An exposed leucine sits amid the largely helical binding site on this target, a ModE family transcriptional regulator from a Thermoprotei archaeon, with charged and polar side chains around it.

The target sequence, which may be one domain of the protein, is: MHVNLIVKYKVWFESEKGDFVLGPGGIELLKAIHETGSIRKACEKCGWSYKRALNYLNSLEETLGTKITVRKRGGRRGGGTVLTDEALRLVNVYSEVCRKIEEGIHEVKFKNIRGSGSHHSGESEPHRFTHL

The starting binder is a nanobody: QVQLVESGGGLVQTGDSLRLSCAASGRTSIIGVMGWFRQAPGKERELVAAIAVFSGSTYYADFAKGRFTISRDNAKNMLYLRMSSLKPEDTAVYYCAAAPFIDGLSKPSGYDYWGQGTQVTVSS

This is the structural model for those sequences.
């Protein structure tokens, strides 16, 4: 055939009850908060409204039972926002999972597809994304 | 707010082993990845190995695979690099580095904190 195929994937966290918790959009927001020190600047980078970001972060904190951001008191420079240690851990876990998936994808590409892919009914899962 | 101090460098002969150490201090709770980089004269700084603090997963440059081992003692905030089967090509200043996230872990620009380096010289 004449089409080269590229494997794509998505990763997100759910609670044990199956409720959405944190996905690619939220991870990018958290990284942007870390990089800029500001929720407002992070929203500008990620295309979020400030209100949506605050609601998202509050919901995340409630679901996880821990703080995700902490306000840094400002002096002459004004205040800011930093990620908590738990938030940093979440972002790092997410990134490492993605890296391992990429490694697995590359391994299949190098080994030729001929031996892959059974369509046994015990595989495959449609994951539904209801949130970012 | 994170300080890194390397030690253990020196002059060795081809085929020898050497263990580098890096002590981390300060606000170490924010570190998500630590790594070793090296820089030979006239060359760019390059990744040797990195370790993800949370999972302990390790990453190696091709030249390091099978010869070098990165490890970390979380309780002591120590990073190690055991180098074996050393070659003259391994002669460089070795730097300890740290960052909050593993994004860009193979590039110097992905790391926020650096030590001053320790010289490793491998003679023929």
């Amino acid at each position: 055939m004449h089409v080269n195929l590229i494997v794509k994937y998505k990763v997100w966290f759910e609670s044990e009850k199956g409720d959405f918790v944190l996905g690619p959009g939220g991870i990018e927001l958290l990284k942007a908060i870390h990089e800029t020190g500001s929720i407002r600047k992070a929203c500008e980078k990620c295309g979020w409204s400030y209100k949506r970001a605050l609601n998202y972060l509050n919901s995340l904190e409630e679901t996880l039972g821990t703080k995700i951001t902490v306000r840094k008191r400002g002096g002459r420079r004004g205040g800011g926002t930093v990620l908590t240690d738990e938030a940093l851990r979440l972002v790092n876990v997410y990134s490492e999972v993605c890296r391992k998936i990429e490694e697995g994808i590359h391994e299949v590409k190098f080994k030729n597809i001929r031996g892959s892919g059974s369509h046994h009914s015990g595989e495959s899962e449609p994951h539904r994304f209801t949130h970012l | 707010q994170v300080q890194l101090v390397e030690s253990g460098g020196g002059l060795v002969q081809t085929g020898d082993s050497l263990r580098l150490s890096c002590a981390a201090s300060g606000r170490t709770s924010i570190i998500g990845v630590m790594g070793w980089f090296r820089q030979a004269p006239g060359k760019e700084r390059e990744l040797v190995a990195a370790i993800a603090v949370f999972s302990g997963s390790t990453y190696y440059a091709d030249f390091a695979k099978g010869r070098f081992t990165i490890s970390r003692d979380n309780a002591k905030n120590m990073l190690y690099l055991r180098m074996s089967s050393l070659k003259p090509e391994d002669t460089a200043v070795y730097y300890c580095a740290a960052a909050p996230f593993i994004d860009g872990l193979s590039k110097p620009s992905g790391y926020d904190y650096w030590g001053q380096g320790t010289q490793v010289t491998v003679s023929s």

Numbering runs sequentially along each chain and follows no antibody convention. All structures and outcomes here are computed predictions, untested in the laboratory.

At the start, that leucine, target L88, lies against binder I30 in CDR1 and F101 in CDR3. The binder's CDR2 reaches target R89, E96, R99 and K100. Each round makes one or more swaps in the template, the best design so far.

## Round 1: Y59W+G104S

Y59W+G104S scores above the starting design and becomes the template. In CDR2, Y59 rests on target R99, whereas W59 forms a hydrogen bond with target E103, a natural acceptor for an indole NH. Binder position 104 makes no lasting contact either way. Elsewhere, binder R27 gains a salt bridge to target D85, while hydrogen bonds to target E96 and N92 are lost. Neither swap can be credited alone.

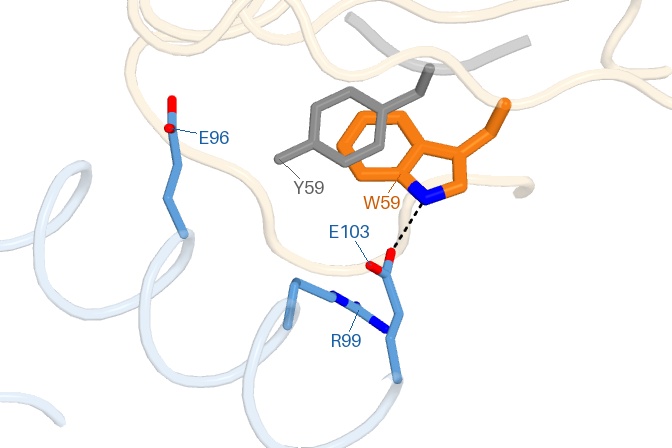
Y59W is shown with the old side chain in gray, the new one in orange, and target E96, R99 and E103 in blue. Each close-up shows one of several predicted models, with close polar atoms joined by dashes; some don't hold up in repeat predictions, and the text doesn't count them.

## Round 2: S106L

S106L scores far below the template and is dropped. Neither side chain at this CDR3 position holds a contact with the target, but the loop's other contacts change. Binder P100 leaves target L88 and binder F101 leaves target N92, while binder D103 gains a salt bridge to target K31. The effect may be indirect, and the contacts do not explain its size.

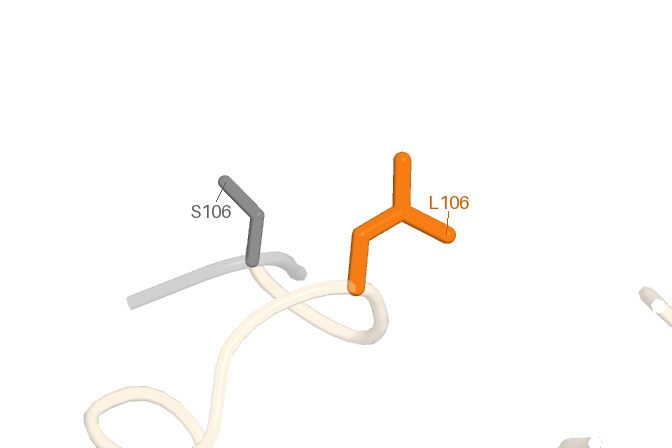
S106L is shown with no target residue near enough to draw.

## Round 3: G32Y+S57L+A99G+L105Y

With G32Y+S57L+A99G+L105Y, the design scores above the template, and all four swaps are carried forward. In CDR1, G32 only grazes the target, while Y32 lies against target L88 and N92, plausibly filling space that glycine leaves empty. Binder position 57 trades a hydrogen bond to target K100 for a light touch on target R99. Binder position 105 stays marginal, and position 99 has no stable contact.

The pose shifts: the backbones of binder P100 and I102 gain hydrogen bonds to target N92, and binder W59 loses its bond to target E103. The share of each swap is unresolved here.

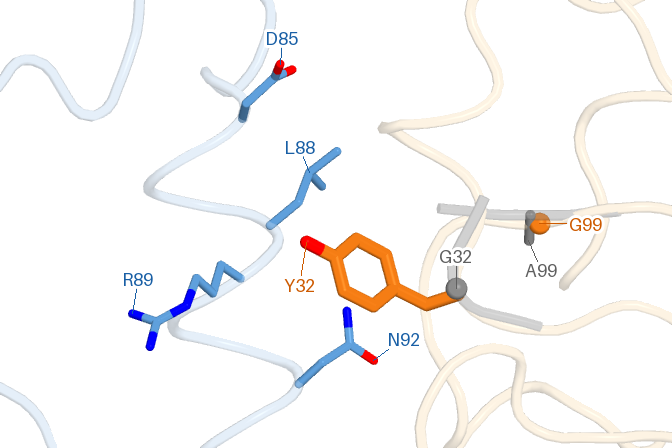
G32Y and A99G are shown with target D85, L88, R89 and N92, the old binder laid onto the new pose.

## Round 4: Y32G+Y105V

Y32G+Y105V scores far below the template, which stands. The variant has no reliable placement on the target, so its contacts cannot be read. In the template, Y32 covers target L88 and N92 while Y105 merely brushes target R99, which makes the loss of Y32 the likelier cause.

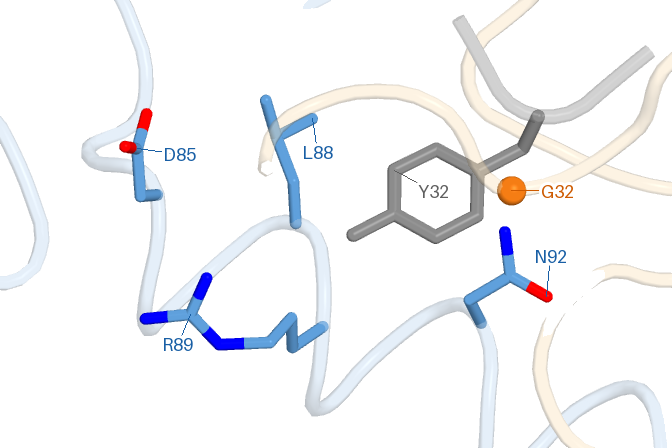
Y32G is shown near target D85, L88, R89 and N92.

## Round 5: I30L+P100Y+I102R+Y105L

The combination I30L+P100Y+I102R+Y105L scores far below the template and is discarded. No dependable pose emerges. In the template, I30 and P100 both meet target L88, and I102 lies along target S95 and E96. Replacing a rigid proline and a branched hydrophobe may disturb the CDR3 backbone that bonds to target N92, but the four effects cannot be separated.

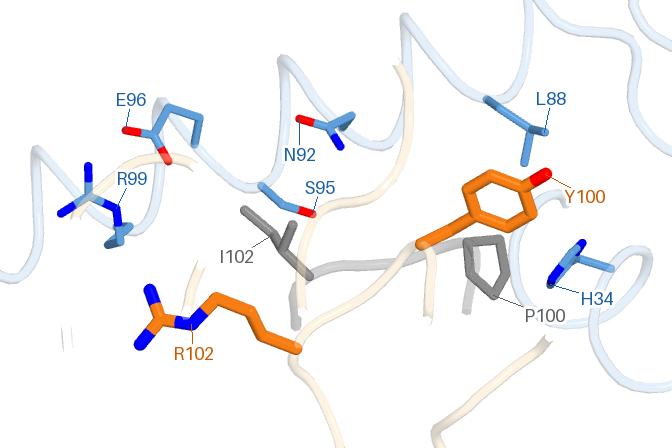
P100Y and I102R are shown with target H34, L88, N92, S95, E96 and R99.

## Round 6: L57Y

L57Y scores above the template and is kept. Where leucine hardly reaches target R99, tyrosine packs against it. An aromatic ring offers a broad face to arginine's long chain and flat charged tip, which probably accounts for the gain. Binder D103 also gives up a salt bridge with target R99 and settles against target S95.

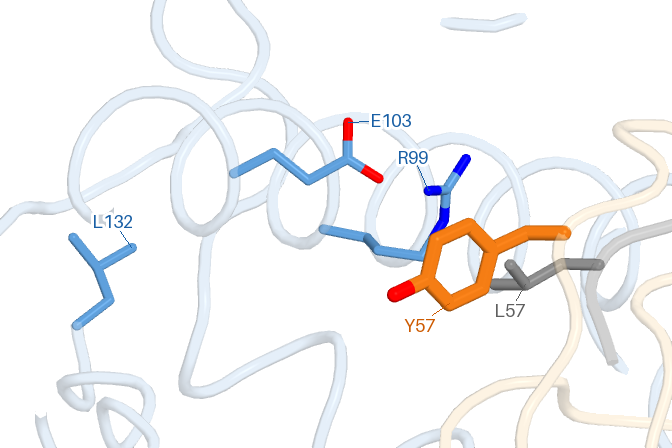
L57Y is shown beside target R99, E103 and L132.

## Round 7: S29D+Y32G

The pair S29D+Y32G scores far below the template and is not kept. Binder S29 sits at the edge of target D85, so aspartate there brings two negative charges together. Glycine at binder position 32 gives up packing on target L88, R89 and N92, leaving only a faint touch on N92. Repulsion and lost packing may both contribute.

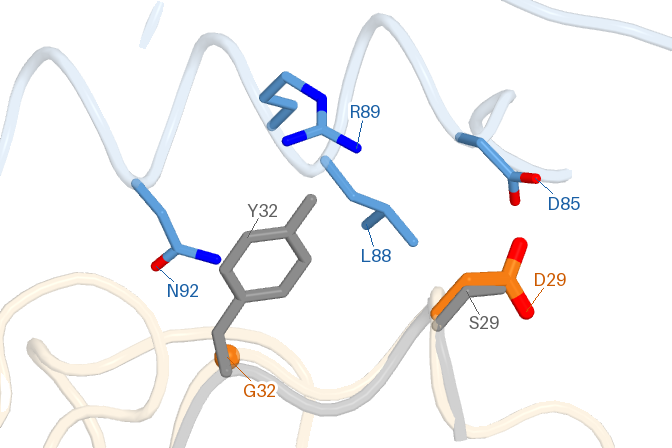
Y32G and S29D are shown with target D85, L88, R89 and N92.

## Round 8: I30N+P100R

I30N+P100R scores far below the template, which is unchanged. Binder N30 forms a hydrogen bond with target D85 in place of isoleucine's nonpolar contact with target L88. Binder R100 keeps the backbone bond to target N92 but lies on target L88 instead of H34. The salt bridge from binder R27 to target D85 also disappears. The new contacts appear to be poor compensation for those lost.

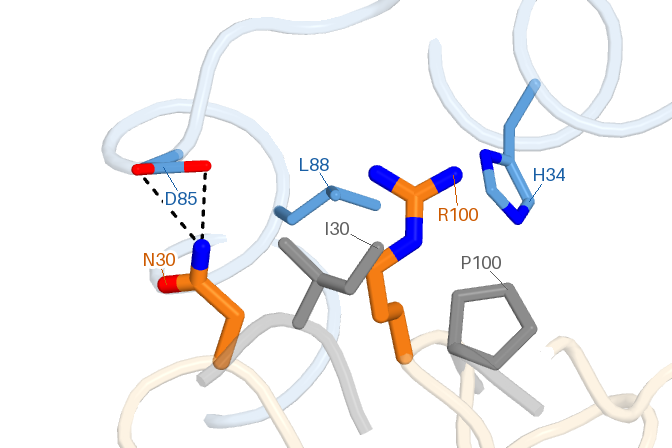
P100R and I30N are shown with target H34, D85 and L88.

## Round 9: Y32G

On its own, Y32G scores far below the template, so tyrosine stays. The ring's contacts with target L88, R89 and N92 shrink to a glancing one with N92, and binder D103 stops packing against target S95. This round isolates binder position 32, where removing the side chain is enough for a large drop. The likely reason is that tyrosine spans neighbouring turns of the target helix that glycine cannot cover.

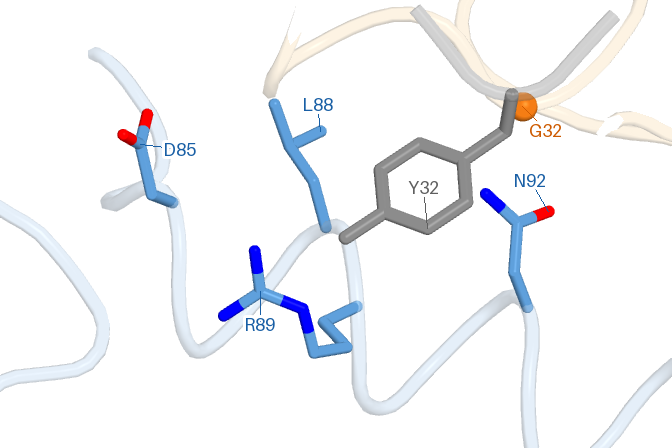
Y32G is shown alongside target D85, L88, R89 and N92.

## Round 10: R27N+I102R

With R27N+I102R, the design scores far below the template and is set aside. Its pose is too uncertain to interpret. Neutral asparagine cannot reproduce the salt bridge from binder R27 to target D85. Arginine at binder position 102 might seem a match for nearby target E96, but it may fit poorly where isoleucine lies close against the helix. Either swap could be responsible.

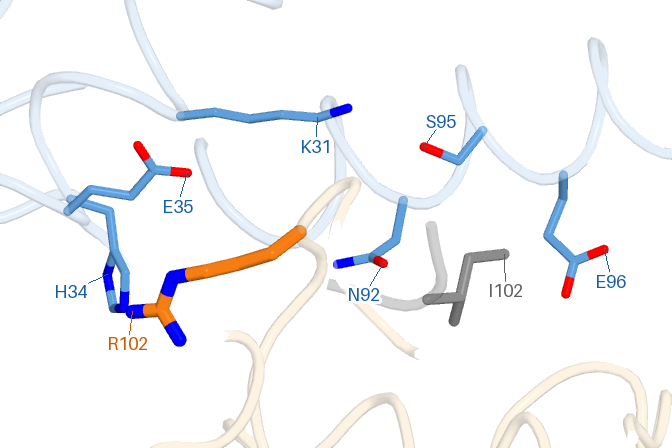
I102R is shown with target K31, H34, E35, N92, S95 and E96, the variant laid onto the earlier design's pose.

## Round 11: F101V

F101V scores below the template, and phenylalanine is retained. Binder F101 reaches target K31, H34, L83, L88 and V91. Valine keeps K31 and H34 but loses the aliphatic residues, and binder I30 and Y32 also come off target L88. Hydrophobic character alone seems insufficient here, since the side chain must also be large enough to reach the nonpolar patch.

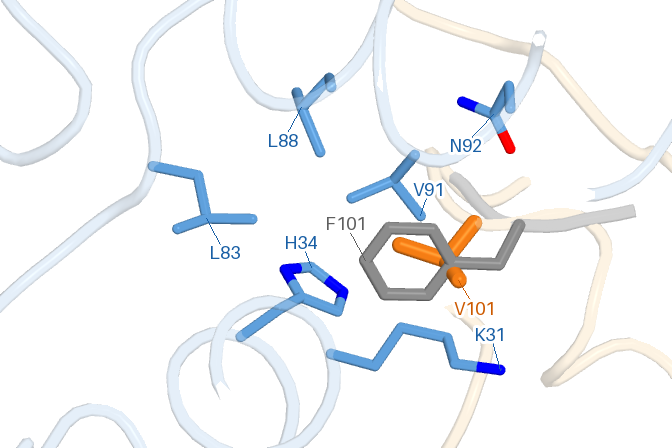
F101V is shown among target K31, H34, L83, L88, V91 and N92.

## Round 12: R27K+Y32R

R27K+Y32R scores far below the template and is dropped. The variant cannot be placed with confidence. Lysine preserves the charge with which binder R27 meets target D85, though not the geometry. Arginine at binder position 32 replaces a ring resting on target L88 and R89, and could be repelled by R89. That is the harsher chemical change, but it is not tested alone.

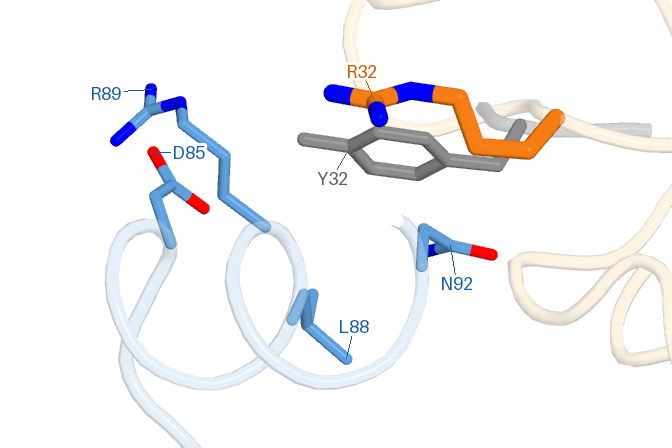
Y32R is shown near target D85, L88, R89 and N92.

## Round 13: Y57S+G99S+I102T+S106A

Together, Y57S+G99S+I102T+S106A score far below the template, and none is kept. Binder S57 forms a hydrogen bond with target R99 instead of packing against it. Binder T102 keeps the backbone bond to target N92 and adds another hydrogen bond there, but loses isoleucine's packing on target S95 and E96. Binder positions 99 and 106 stay out of steady contact, and binder S55 loses its bond to target E96. Exchanging packed surface for small polar groups may be the cost, as water competes for such hydrogen bonds.

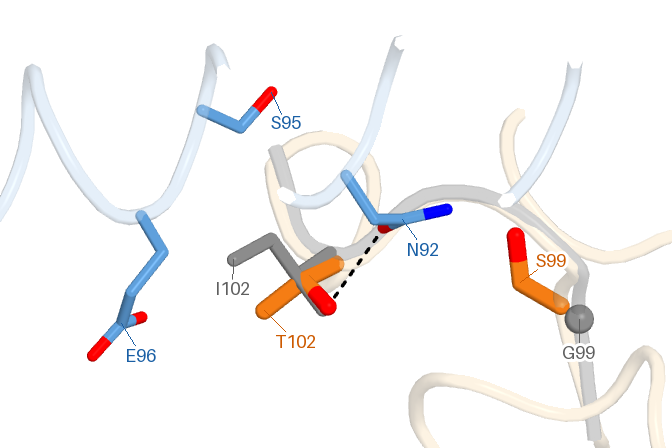
I102T and G99S are shown with target N92, S95 and E96.

## Round 14: Y57D+F101D

Y57D+F101D scores far below the template and is rejected. No trustworthy pose is found. Aspartate at binder position 57 could in principle pair with target R99, but it lacks the ring that rests there. At binder position 101, it would bring a charge toward target L83, L88 and V91, a probably costly mismatch.

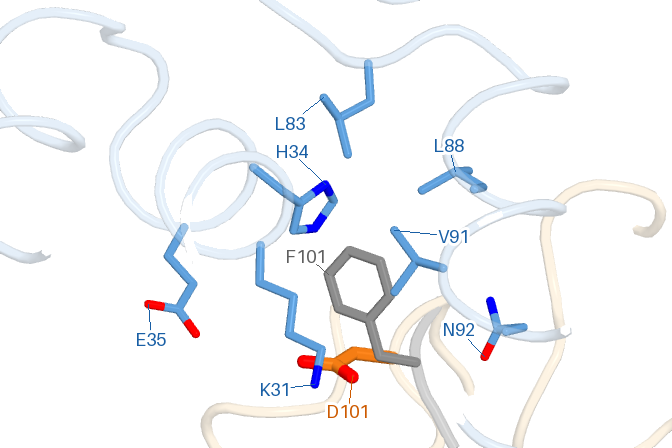
F101D is shown with target K31, H34, E35, L83, L88, V91 and N92, the variant laid onto the earlier design's pose.

## Round 15: S55L+D103S

The S55L+D103S variant scores below the template, which remains in place. Binder L55 leans on target E96 but cannot offer serine's hydrogen bond. Binder S103 reduces the salt bridge with target K31 to a hydrogen bond and loses contact with target S95. Binder I102 also slips off target S95 and E96 toward N92. Both swaps plausibly give a charged target residue a less suitable partner.

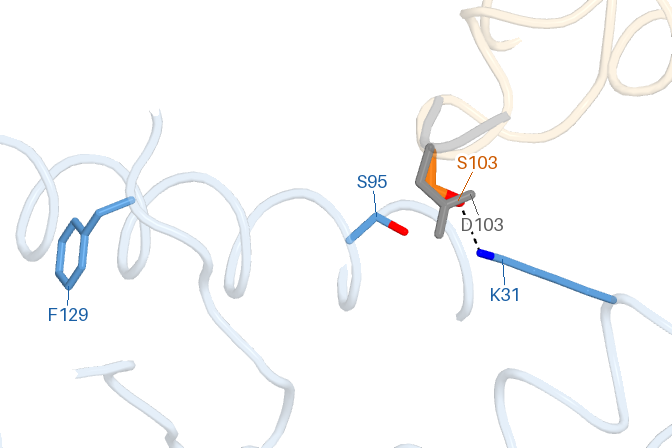
D103S is shown with target K31, S95 and F129.

## Round 16: Y57K

Y57K scores below the template and is not adopted. Lysine still lies against target R99, but it places a positive charge beside another. Binder F101 also loses touch with target L83. Contact with this arginine seems to work better through a neutral ring.

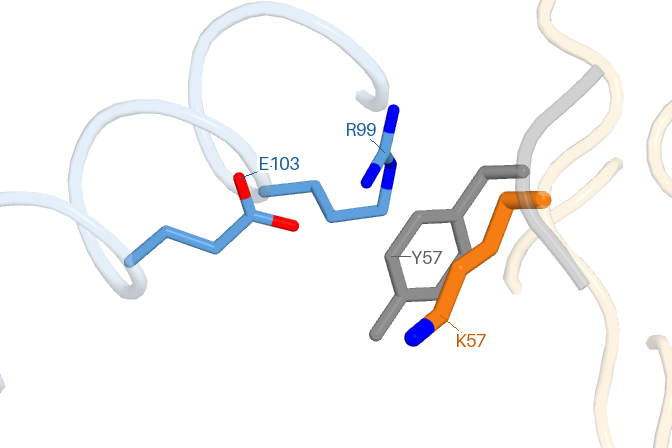
Y57K is shown beside target R99 and E103.

## Round 17: Y32G+Y57S+W59Y+S104G

Y32G+Y57S+W59Y+S104G, which restores four starting residues, scores far below the template and is discarded. Binder G32 only skims target N92, and binder S57 has no stable contact. Binder position 59 stays marginal and position 104 stays out of contact. The pose shifts, bringing binder F54 onto target R89 and N92 and binder Y105 onto target R99, while binder D112 loses its hydrogen bond to target H34. Because Y32G alone causes a large drop, this round says little about the other reversions.

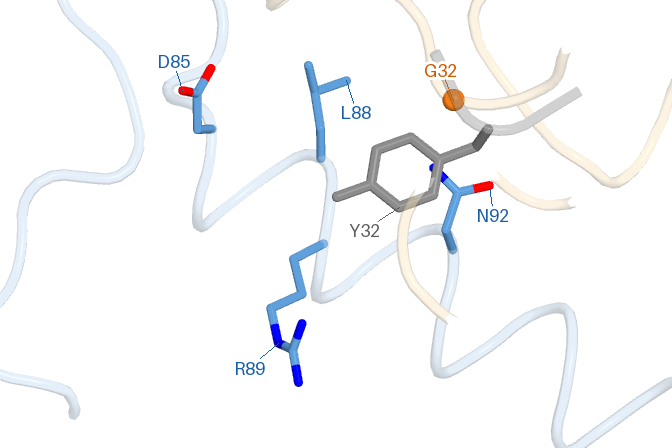
Y32G is shown with target D85, L88, R89 and N92.

## The final design

The best design is the template from round 6, which carries G32Y+S57Y+Y59W+A99G+G104S+L105Y relative to the start. It scores far above the starting nanobody, and its interface is predicted with confidence.

Its sequence is: QVQLVESGGGLVQTGDSLRLSCAASGRTSIIYVMGWFRQAPGKERELVAAIAVFSGYTWYADFAKGRFTISRDNAKNMLYLRMSSLKPEDTAVYYCAAGPFIDSYSKPSGYDYWGQGTQVTVSS

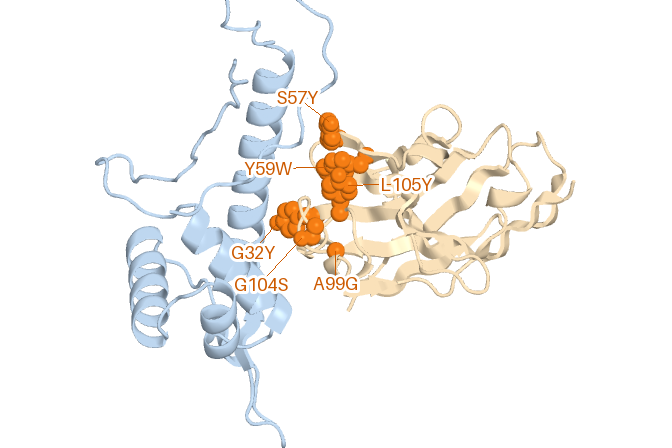
The whole final complex is shown with the target in pale blue, the binder in pale orange, and side chains that differ from the start as orange spheres.

## What this target wants from a binder

The predictions favor aromatic side chains at three binder positions, each supported by a single swap. Y32 covers target L88, R89 and N92, and does far better than glycine. F101 reaches the nonpolar patch of target L83, L88 and V91, which valine misses. Y57 rests on target R99 and outperforms both leucine and lysine.

Support for the other positions is less direct, because they change only in combination. The favored design keeps nonpolar I30, P100 and I102, with the backbones of the last two bonded to target N92. Around them, binder R27 pairs with target D85, binder D103 with target K31, and binder S55 with target E96. The separate value of binder W59, G99, S104 and Y105 is unknown.

The predictions argue against shrinking the aromatic residues, replacing the nonpolar contacts with polar or charged groups, and placing like charges next to target D85 or R99. They also favor serine over leucine at binder position 106, which shows that a CDR3 residue can matter without steadily touching the target.